# Reshaping a nanobody against a Fusarium dehydrogenase domain

The starting design was a 123-residue nanobody modelled against a Fusarium protein containing a 6-phosphogluconate dehydrogenase NADP-binding domain. Nothing was measured in the lab: structures and outcomes alike were computed.

Target: MVQEGDVGEKLFVECSTISPELVDKIAKLMIDRGAEFVSSPVFGPPQMANSGKLIFATAGAKSSIERIRPYIKDVMGRDEISFEDEPHRSASRFKLIGNAFALNAITQLSESLTLAEKSAINPAMVKRFADIMYGGIYSVYSGRMISGEYWTRSEPYASHIAMKDIKHLLGLGQEANMELKNAQIGLVYLKMAMEKSSGDQADINAIYSAVRKARTSS

Starting nanobody: QVQLVESGGGLVQAGGSLRLSCAASGRTSSILIMGWFRQAPGKERESVAAIIVKKDRPHYADSVKGRFTISRDNSKNTVYLQMNSLKPEDTAVYYCAAFVKVDPFHYRLTLYWGQGTQVTVSS

Backbone model:
């Protein structure tokens, strides 16, 4: 008689960003061996876990999600977007869609600040508007752009990692037969930023440097 | 692997106090969160208190705030639940639990449980 190893009776939570297909394969392997499995990608940088500010997207069996909810939502995070009793891929797909929001905000802010600068509008006024109207990531990202800290951050969302995440997003678009034009534009700028010395290690907000240097013929 | 062993349960009169202990062994350096759950007869298992190990930051269920205190030994292998002003509705099996990082790709966690310890609060 062969027994499953120590995987049985354990509950695993996958918080990393991986493809929807891979998470389904991992979930099947774990569940077939008697384990519980929850897909739970997160929104927010690691330091937000320490302050309880992460947002968790969860997918899997409702009973499994309920078992971990007090530790993820009420301790590490401020909220949860739950896909109870849905395929594990649902949370991974949602994470990619949510990442598109962040990429688009970075691209939008990069162009808005650049346009302001080139139109004799103080970029600090654009940041003030973003702070008043939106807050959140618009405040954080515009601050990083104006300060230039995207080159020097000790814990960046490194551009080479962001590149892999954007490729997963574009892959989801291909599966849906939908062209993600905004994401494609963001990818172009990201590639330009990565061509600079040490640019692949810079925070994804280095897209701002690429937009500022982009030239148009007319 | 992580193993969790609870102790300190027992019978106590309403208004009394108990202190539960949970000793962790094995790969304890990978523990991110430790906490206590409880399950009363005929009820679902519910969270009581949790602590983020590296920051010593506690969280409590509303039903126990002000009465229960979660703390950790500086050795980082033992977590305590000080239960004061106990009520009959606190009667349950109390389980220690730990979220442990188990994957080299980062951010894959697993939840380990202890065997449970009975707390009975008589009127």
């Amino acid at each position: 008689m062969v027994q499953e190893g120590d995987v049985g009776e354990k509950l695993f939570v996958e918080c990393s960003t991986i493809s929807p297909e891979l998470v389904d394969k991992i979930a099947k392997l774990m569940i077939d061996r008697g384990a519980e499995f929850v897909s739970s990608p997160v929104f927010g940088p690691p330091q937000m876990a320490n302050s309880g500010k992460l947002i968790f997207a969860t997918a899997g069996a409702k009973s499994s999600i309920e078992r971990i909810r007090p530790y993820i939502k009420d301790v590490m995070g401020r909220d949860e977007i739950s896909f109870e009793d849905e395929p594990h891929r649902s949370a991974s797909r949602f994470k990619l869609i949510g990442n598109a929001f962040a990429l688009n905000a970075i691209t939008q802010l990069s162009e808005s600040l650049t346009l302001a600068e080139k139109s004799a509008i103080n970029p600090a006024m654009v940041k003030r508007f973003a702070d008043i109207m939106y807050g959140g990531i618009y405040s954080v990202y515009s601050g990083r752009m104006i300060s230039g800290e995207y080159w020097t951050r000790s814990e960046p969302y490194a551009s080479h990692i962001a590149m892999k995440d954007i490729k997963h997003l574009l892959g989801l678009g291909q599966e849906a037969n939908m062209e993600l034009k905004n994401a494609q534009i963001g990818l172009v700028y990201l590639k330009m930023a990565m061509e600079k010395s040490s640019g692949d290690q810079a925070d994804i907000n280095a897209i701002y440097s690429a937009v500022r240097k982009a030239r148009t013929s007319s | 692997q992580v193993q969790l062993v609870e102790s300190g349960g027992g019978l106590v009169q309403a208004g009394g106090s108990l202190r539960l202990s949970c000793a962790a062994s094995g790969r304890t350096s990978s523990i991110l969160i430790m906490g206590w759950f409880r399950q009363a007869p005929g009820k679902e298992r519910e969270s009581v208190a949790a602590i983020i190990v590296k920051k010593d930051r506690p969280h409590y269920a509303d039903s126990v705030k002000g009465r229960f205190t979660i703390s950790r030994d500086n050795s980082k292998n033992t977590v305590y639940l000080q239960m004061n002003s106990l009520k009959p509705e606190d009667t349950a099996v109390y389980y220690c639990a730990a979220f442990v990082k188990v994957d080299p790709f980062h951010y894959r966690l697993t939840l380990y449980w202890g065997q449970g310890t009975q707390v009975t609060v008589s009127s």

Numbering runs sequentially along each chain, without an antibody scheme. The nanobody's CDR3 lay along a target strand, its Tyr107, Leu109 and Leu111 pairing backbone to backbone with target Cys15, Val13 and Leu11. Nearby, nanobody Ile33, Phe37, Ala50 and Phe99 surrounded the target's helical Tyr71, while CDR2 reached target Asn50, Asp74 and Val75. Each round altered the best design so far, called the template.

## Round 1: Y107R, T110L and L111D

These substitutions all fell in the paired stretch of CDR3, where Tyr107 rested on target Cys15, Thr110 on Phe12 and Leu111 on Tyr71. After the changes, predicted affinity was lower, and the template stayed.

The variant could not be placed reliably, so its contacts were unknown. Putting charges where hydrophobic surfaces had met was plausibly costly, though no single substitution could be blamed.

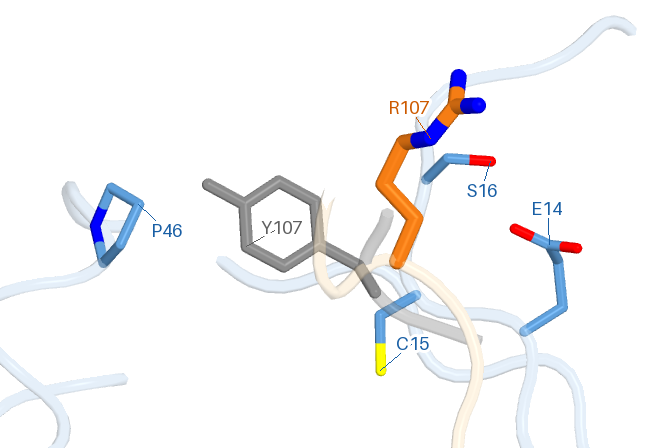
Y107R beside target Glu14, Cys15, Ser16 and Pro46, with the old side chain gray, the new one orange and target residues blue. Throughout, dashed lines are the polar contacts of just the one model drawn; the text counts only contacts that most of the models share.

## Round 2: K55G and T110V

Lys55 in CDR2 had leaned on target Asn50, and Thr110 on target Phe12. Compared with the template, this variant ranked about equally for predicted binding and was not kept.

Valine, similar in shape to threonine, preserved the Phe12 contact. Gly55 made no lasting contact, and nanobody Tyr112 left target Lys10, suggesting that neither lost interaction mattered much.

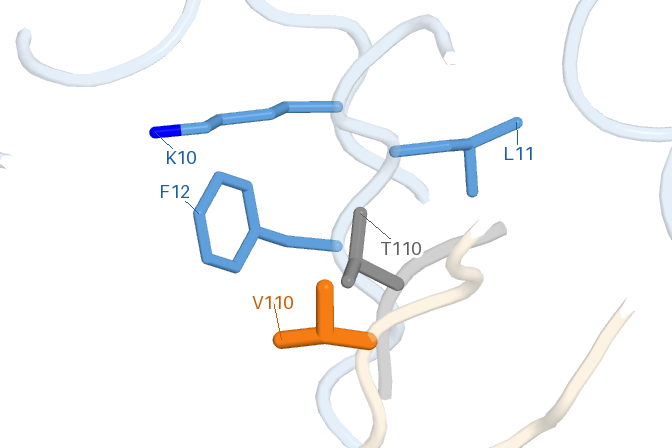
T110V with target Lys10, Leu11 and Phe12.

## Round 3: Y107F and T110A

Tyr107, against target Cys15, lost its hydroxyl, while Thr110, against target Phe12, was trimmed to alanine. Modelled engagement with the target strengthened, and this became the template.

Phe107 kept its Cys15 contacts, added backbone hydrogen bonds to target Ser16, and packed against Val42 and Pro46. Ala110 still met Phe12. A ring without a hydroxyl probably suited that largely nonpolar patch, although the two substitutions were not tested separately.

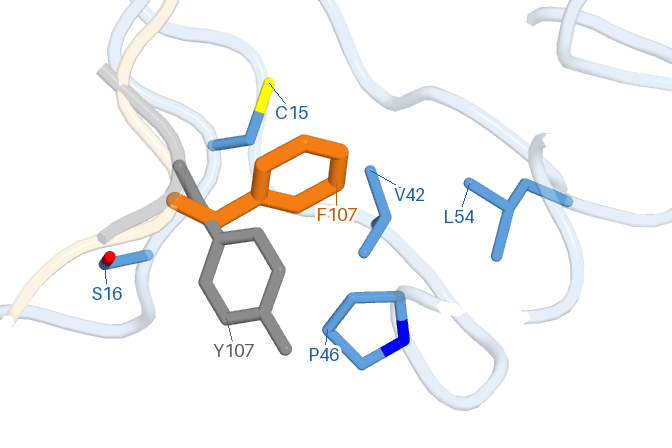
Y107F among target Cys15, Ser16, Val42, Pro46 and Leu54.

## Round 4: R57I, L111Y and Y112K

Arg57 had touched target Ser51 and hydrogen-bonded to the Val75 backbone. Leu111 lay against target Leu11 and Arg67, and Tyr112 grazed Lys10. In predicted binding, the set underperformed the template and was dropped.

Ile57 only brushed target Asn50, and Lys112 only Gly8 and Glu9. Tyr111 kept the strand pairing and also reached target Ile68 and Tyr71. Losing the arginine's hydrogen bond may have contributed, as may placing a lysine near target Lys10.

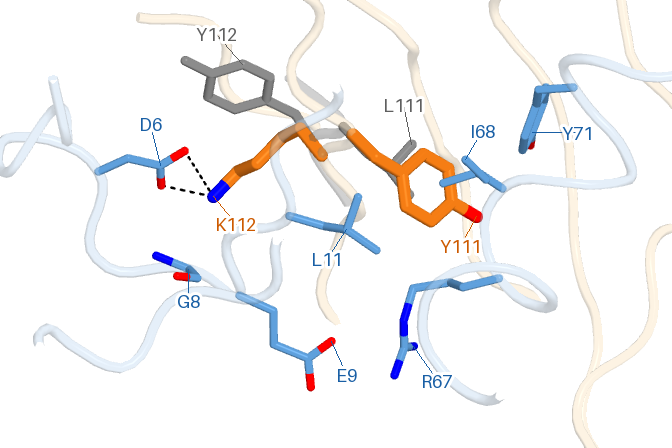
L111Y and Y112K with target Asp6, Gly8, Glu9, Leu11, Arg67, Ile68 and Tyr71.

## Round 5: V102I

Val102 in CDR3 had no consistent contact with the target. The V102I substitution enhanced predicted affinity and was carried forward.

Ile102 now packed against target Phe12, and nanobody Trp113 picked up target Glu9. Because this substitution came alone, the gain belonged to it. The extra carbon apparently gave enough reach to help cover the aromatic ring.

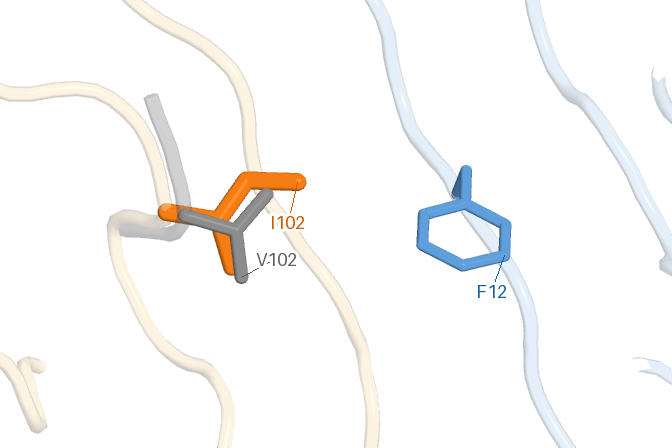
V102I beside target Phe12.

## Round 6: I33A, M34T and I52N

In CDR1, Ile33 contacted target Tyr71, Val75 and Met76, while Met34 had no regular partner. Ile52 in CDR2 sat against target Asn50 and Val75. After these substitutions, computed affinity was higher, and all three entered the template.

Asn52 retained that packing and hydrogen-bonded to the backbones of target Ala49 and Val75, although nanobody Arg57 gave up its own bond to Val75. Ala33 still touched Tyr71 and Met76, Thr34 grazed Tyr71, and the backbone of nanobody Gly35 bonded to Tyr71. A small residue at 33 may have allowed closer seating while the amide satisfied exposed backbone, but the credit could not be divided.

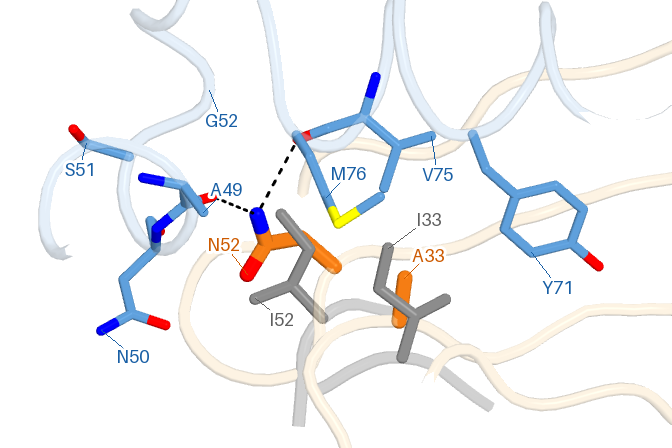
I52N and I33A with target Ala49, Asn50, Ser51, Gly52, Tyr71, Val75 and Met76.

## Round 7: P58T and F99L

Pro58 had no stable contact, whereas Phe99 spread across target Val13, Ile68, Tyr71 and Met76. Against the template, the variant ranked higher for predicted binding and replaced it.

Leu99 kept only Tyr71, and Thr58 skimmed target Asp74 and Val75. Around them, nanobody Ala50 gained target Pro70, Arg57 took over Asp74 from His59, and the backbone bond to Tyr71 moved from Gly35 to Ala97. Less bulk at 99, or a freer backbone at 58, may have let the surfaces settle together.

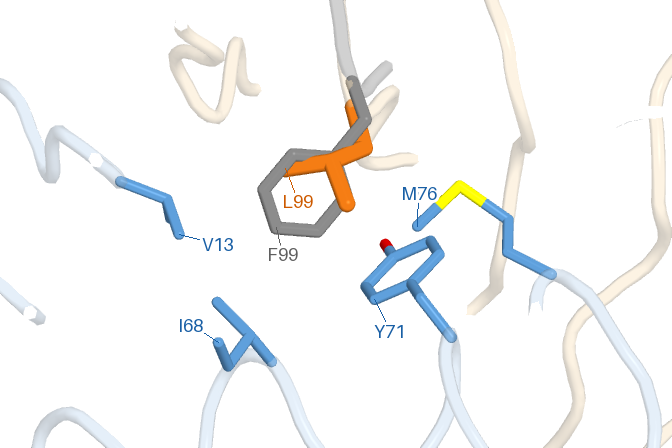
F99L with target Val13, Ile68, Tyr71 and Met76.

## Round 8: N52P, T58M and L111P

Asn52 bonded to the backbones of target Ala49, Asn50 and Val75, and Thr58 lightly touched Asp74 and Val75. Leu111 paired with target Leu11 and packed on Arg67 and Tyr71. Modelled engagement fell sharply, and the variant was discarded.

Pro52 merely rested on Val75, Met58 brushed Asp74, and Pro111 touched Leu11 without pairing. Proline has neither a backbone NH nor a polar side chain, so hydrogen bonds vanished in both CDR2 and CDR3, which probably explained much of the drop.

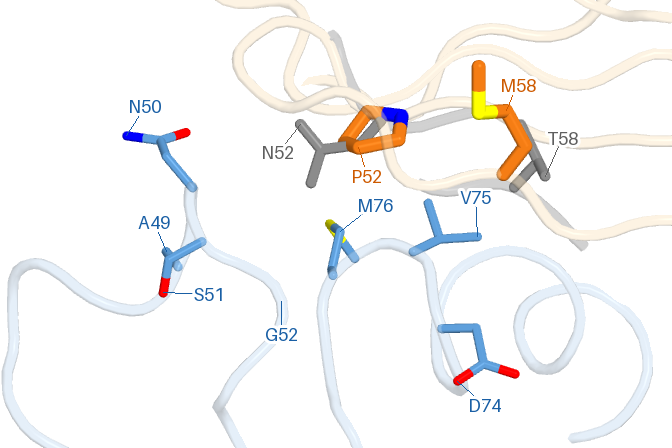
N52P and T58M with target Ala49, Asn50, Ser51, Gly52, Asp74, Val75 and Met76.

## Round 9: V53W, H106R and A110V

Val53 and His106 only grazed target Asn50 and Ser16, respectively, while Ala110 lay on Phe12. This set roughly matched the template in predicted binding and was not adopted.

Trp53 found no steady partner, and Arg106 remained marginal. Val110 added target Lys10, while nanobody Phe107 lost a hydrogen bond to Ser16. Positions 53 and 106 seemed too peripheral for larger side chains to help.

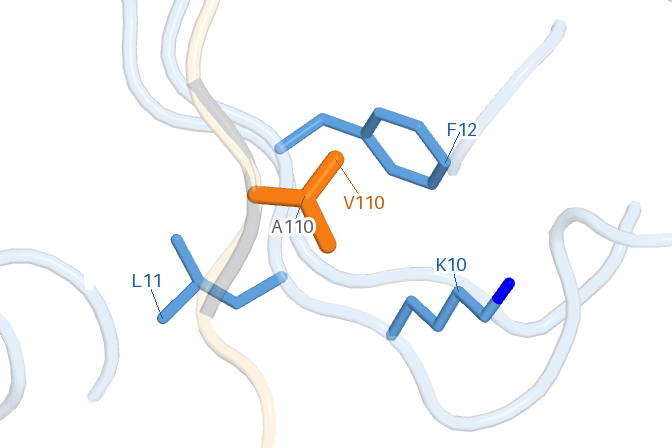
A110V beside target Lys10, Leu11 and Phe12.

## Round 10: L109W and L111I

Both leucines paired with the target strand, Leu109 packing on target Val13 and Cys15, and Leu111 on Arg67 and Tyr71. The substitutions reduced predicted affinity, leaving the template unchanged.

The pairing survived. Trp109 reached target Phe56 and Met76 but stopped packing on Val13, and Ile111 traded Arg67 for Leu11. Nanobody Ala33 lost Met76, and Asn52 lost its bond to Ala49, so the bulky indole may have displaced neighbouring loops.

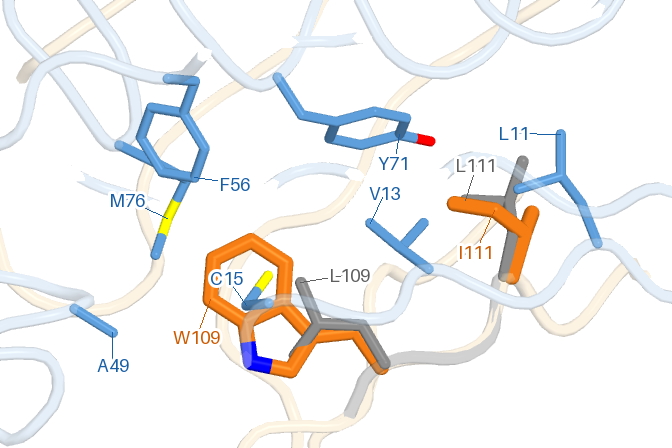
L109W and L111I with target Leu11, Val13, Cys15, Ala49, Phe56, Tyr71 and Met76.

## Round 11: T34I and Y112F

Thr34 had glanced off target Tyr71, and Tyr112 had packed against target Lys10. After the substitutions, computed affinity was about the same, so the template stood.

Ile34 and Phe112 each touched those same partners faintly. Neither lost hydroxyl appeared important.

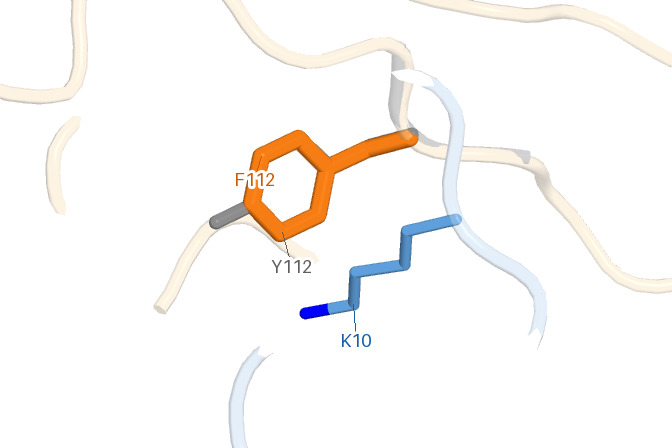
Y112F next to target Lys10.

## Round 12: L99Y, F107I and Y112I

Leu99 touched target Tyr71, and Tyr112 target Lys10. Phe107 paired with target Cys15 and Ser16 and covered Val42, Pro46 and Leu54. The variant ranked far below the template for predicted binding and was set aside.

Ile107 packed only on Pro46 and no longer bonded to Ser16, while Ile112 lost contact. Tyr99 spread over target Val13, Tyr71, Ile72 and Met76, yet nanobody Asn52 lost its bond to Ala49. Crowding at 99 and poorer filling at 107 were both plausible causes.

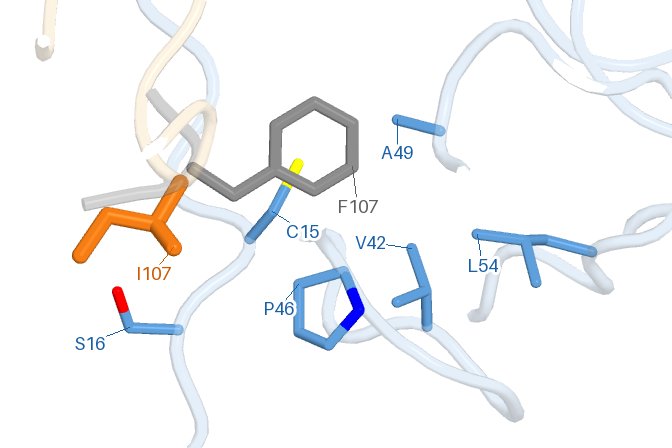
F107I with target Cys15, Ser16, Val42, Pro46, Ala49 and Leu54.

## Round 13: N52Q and F107I

Asn52, bonded to the target backbone at Ala49, Asn50 and Val75, was lengthened, and Phe107 was again replaced in its patch beside target Pro46. Modelled engagement weakened, and neither substitution was kept.

Gln52 touched Val75 but formed no hydrogen bonds, suggesting that the amide's reach mattered. Ile107 retained bonds to target Cys15 and Ser16 but left Val42, Pro46 and Leu54. Either loss could have accounted for the result.

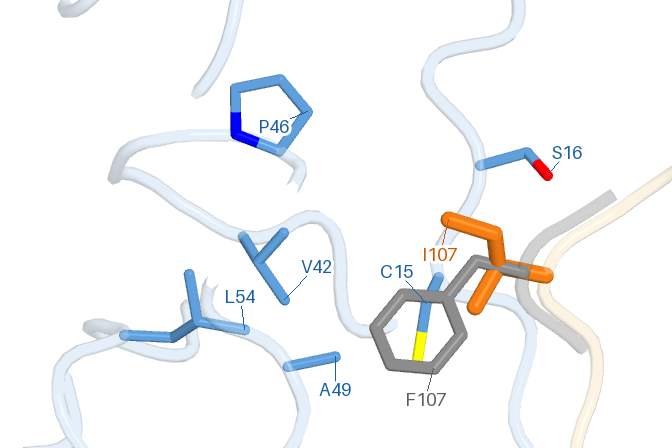
F107I in this variant, with target Cys15, Ser16, Val42, Pro46, Ala49 and Leu54.

## Round 14: D103H, F107L and L111Y

Asp103 just reached target Met1, Phe107 filled the patch around Val42 and Pro46, and Leu111 lay against Arg67 and Tyr71. In predicted binding, this set stood about level with the template, which was retained.

His103 made no persistent contact. Leu107 lost the Ser16 bonds but covered target Cys15, Val42, Pro46 and Ala49, perhaps because leucine branches farther from the backbone than isoleucine. Tyr111 preserved the pairing and packing, suggesting that it was not the main liability in round 4.

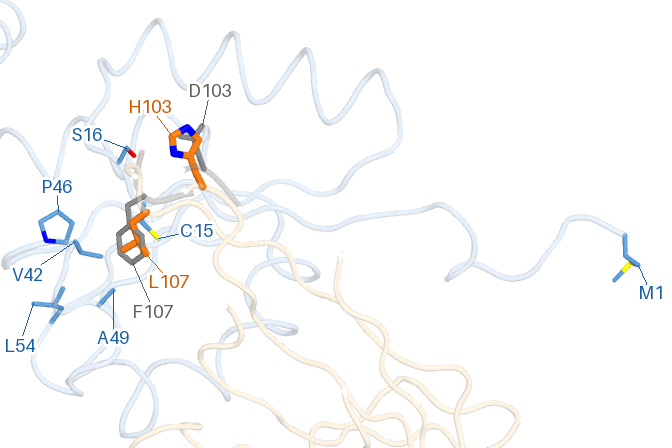
F107L and D103H with target Met1, Cys15, Ser16, Val42, Pro46, Ala49 and Leu54.

## The resulting design

The best design emerged in round 7, carrying I33A, M34T, I52N, P58T, F99L, V102I, Y107F and T110A. Its predicted binding was far better than the starting design's, and its interface was modelled with confidence.

Final nanobody: QVQLVESGGGLVQAGGSLRLSCAASGRTSSILATGWFRQAPGKERESVAAINVKKDRTHYADSVKGRFTISRDNSKNTVYLQMNSLKPEDTAVYYCAALVKIDPFHFRLALYWGQGTQVTVSS

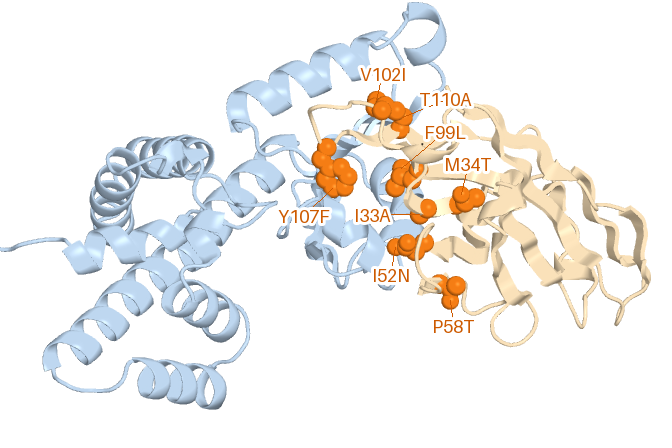
The final complex, with the target pale blue, the nanobody pale orange and side chains that differ from the start as orange spheres.

## What this target wants

The predictions favored unbroken backbone pairing between nanobody positions 107, 109 and 111 and the target strand from Leu11 to Ser16. They preferred phenylalanine at 107, with leucine apparently tolerated, and leucine at 109 and 111, with tyrosine tolerated at 111. Nanobody Arg108 supplied a salt bridge to target Glu14, though it was never varied. Target Phe12 was best covered by isoleucine at 102 and a small residue at 110.

Around target Tyr71 and Met76, the models favored modest side chains, alanine at 33 and leucine at 99. In CDR2 they favored asparagine at 52 to bond with exposed target backbone, with Arg57 beside target Asp74.

The changes to avoid, all seen only in combination, were charges at 107 or 111, proline at 52 or 111, glutamine at 52, isoleucine at 57 or 107, and large aromatics at 99 or 109. Touching more target residues did not by itself improve predicted binding; side chains that fitted without disturbing neighbouring hydrogen bonds generally fared better.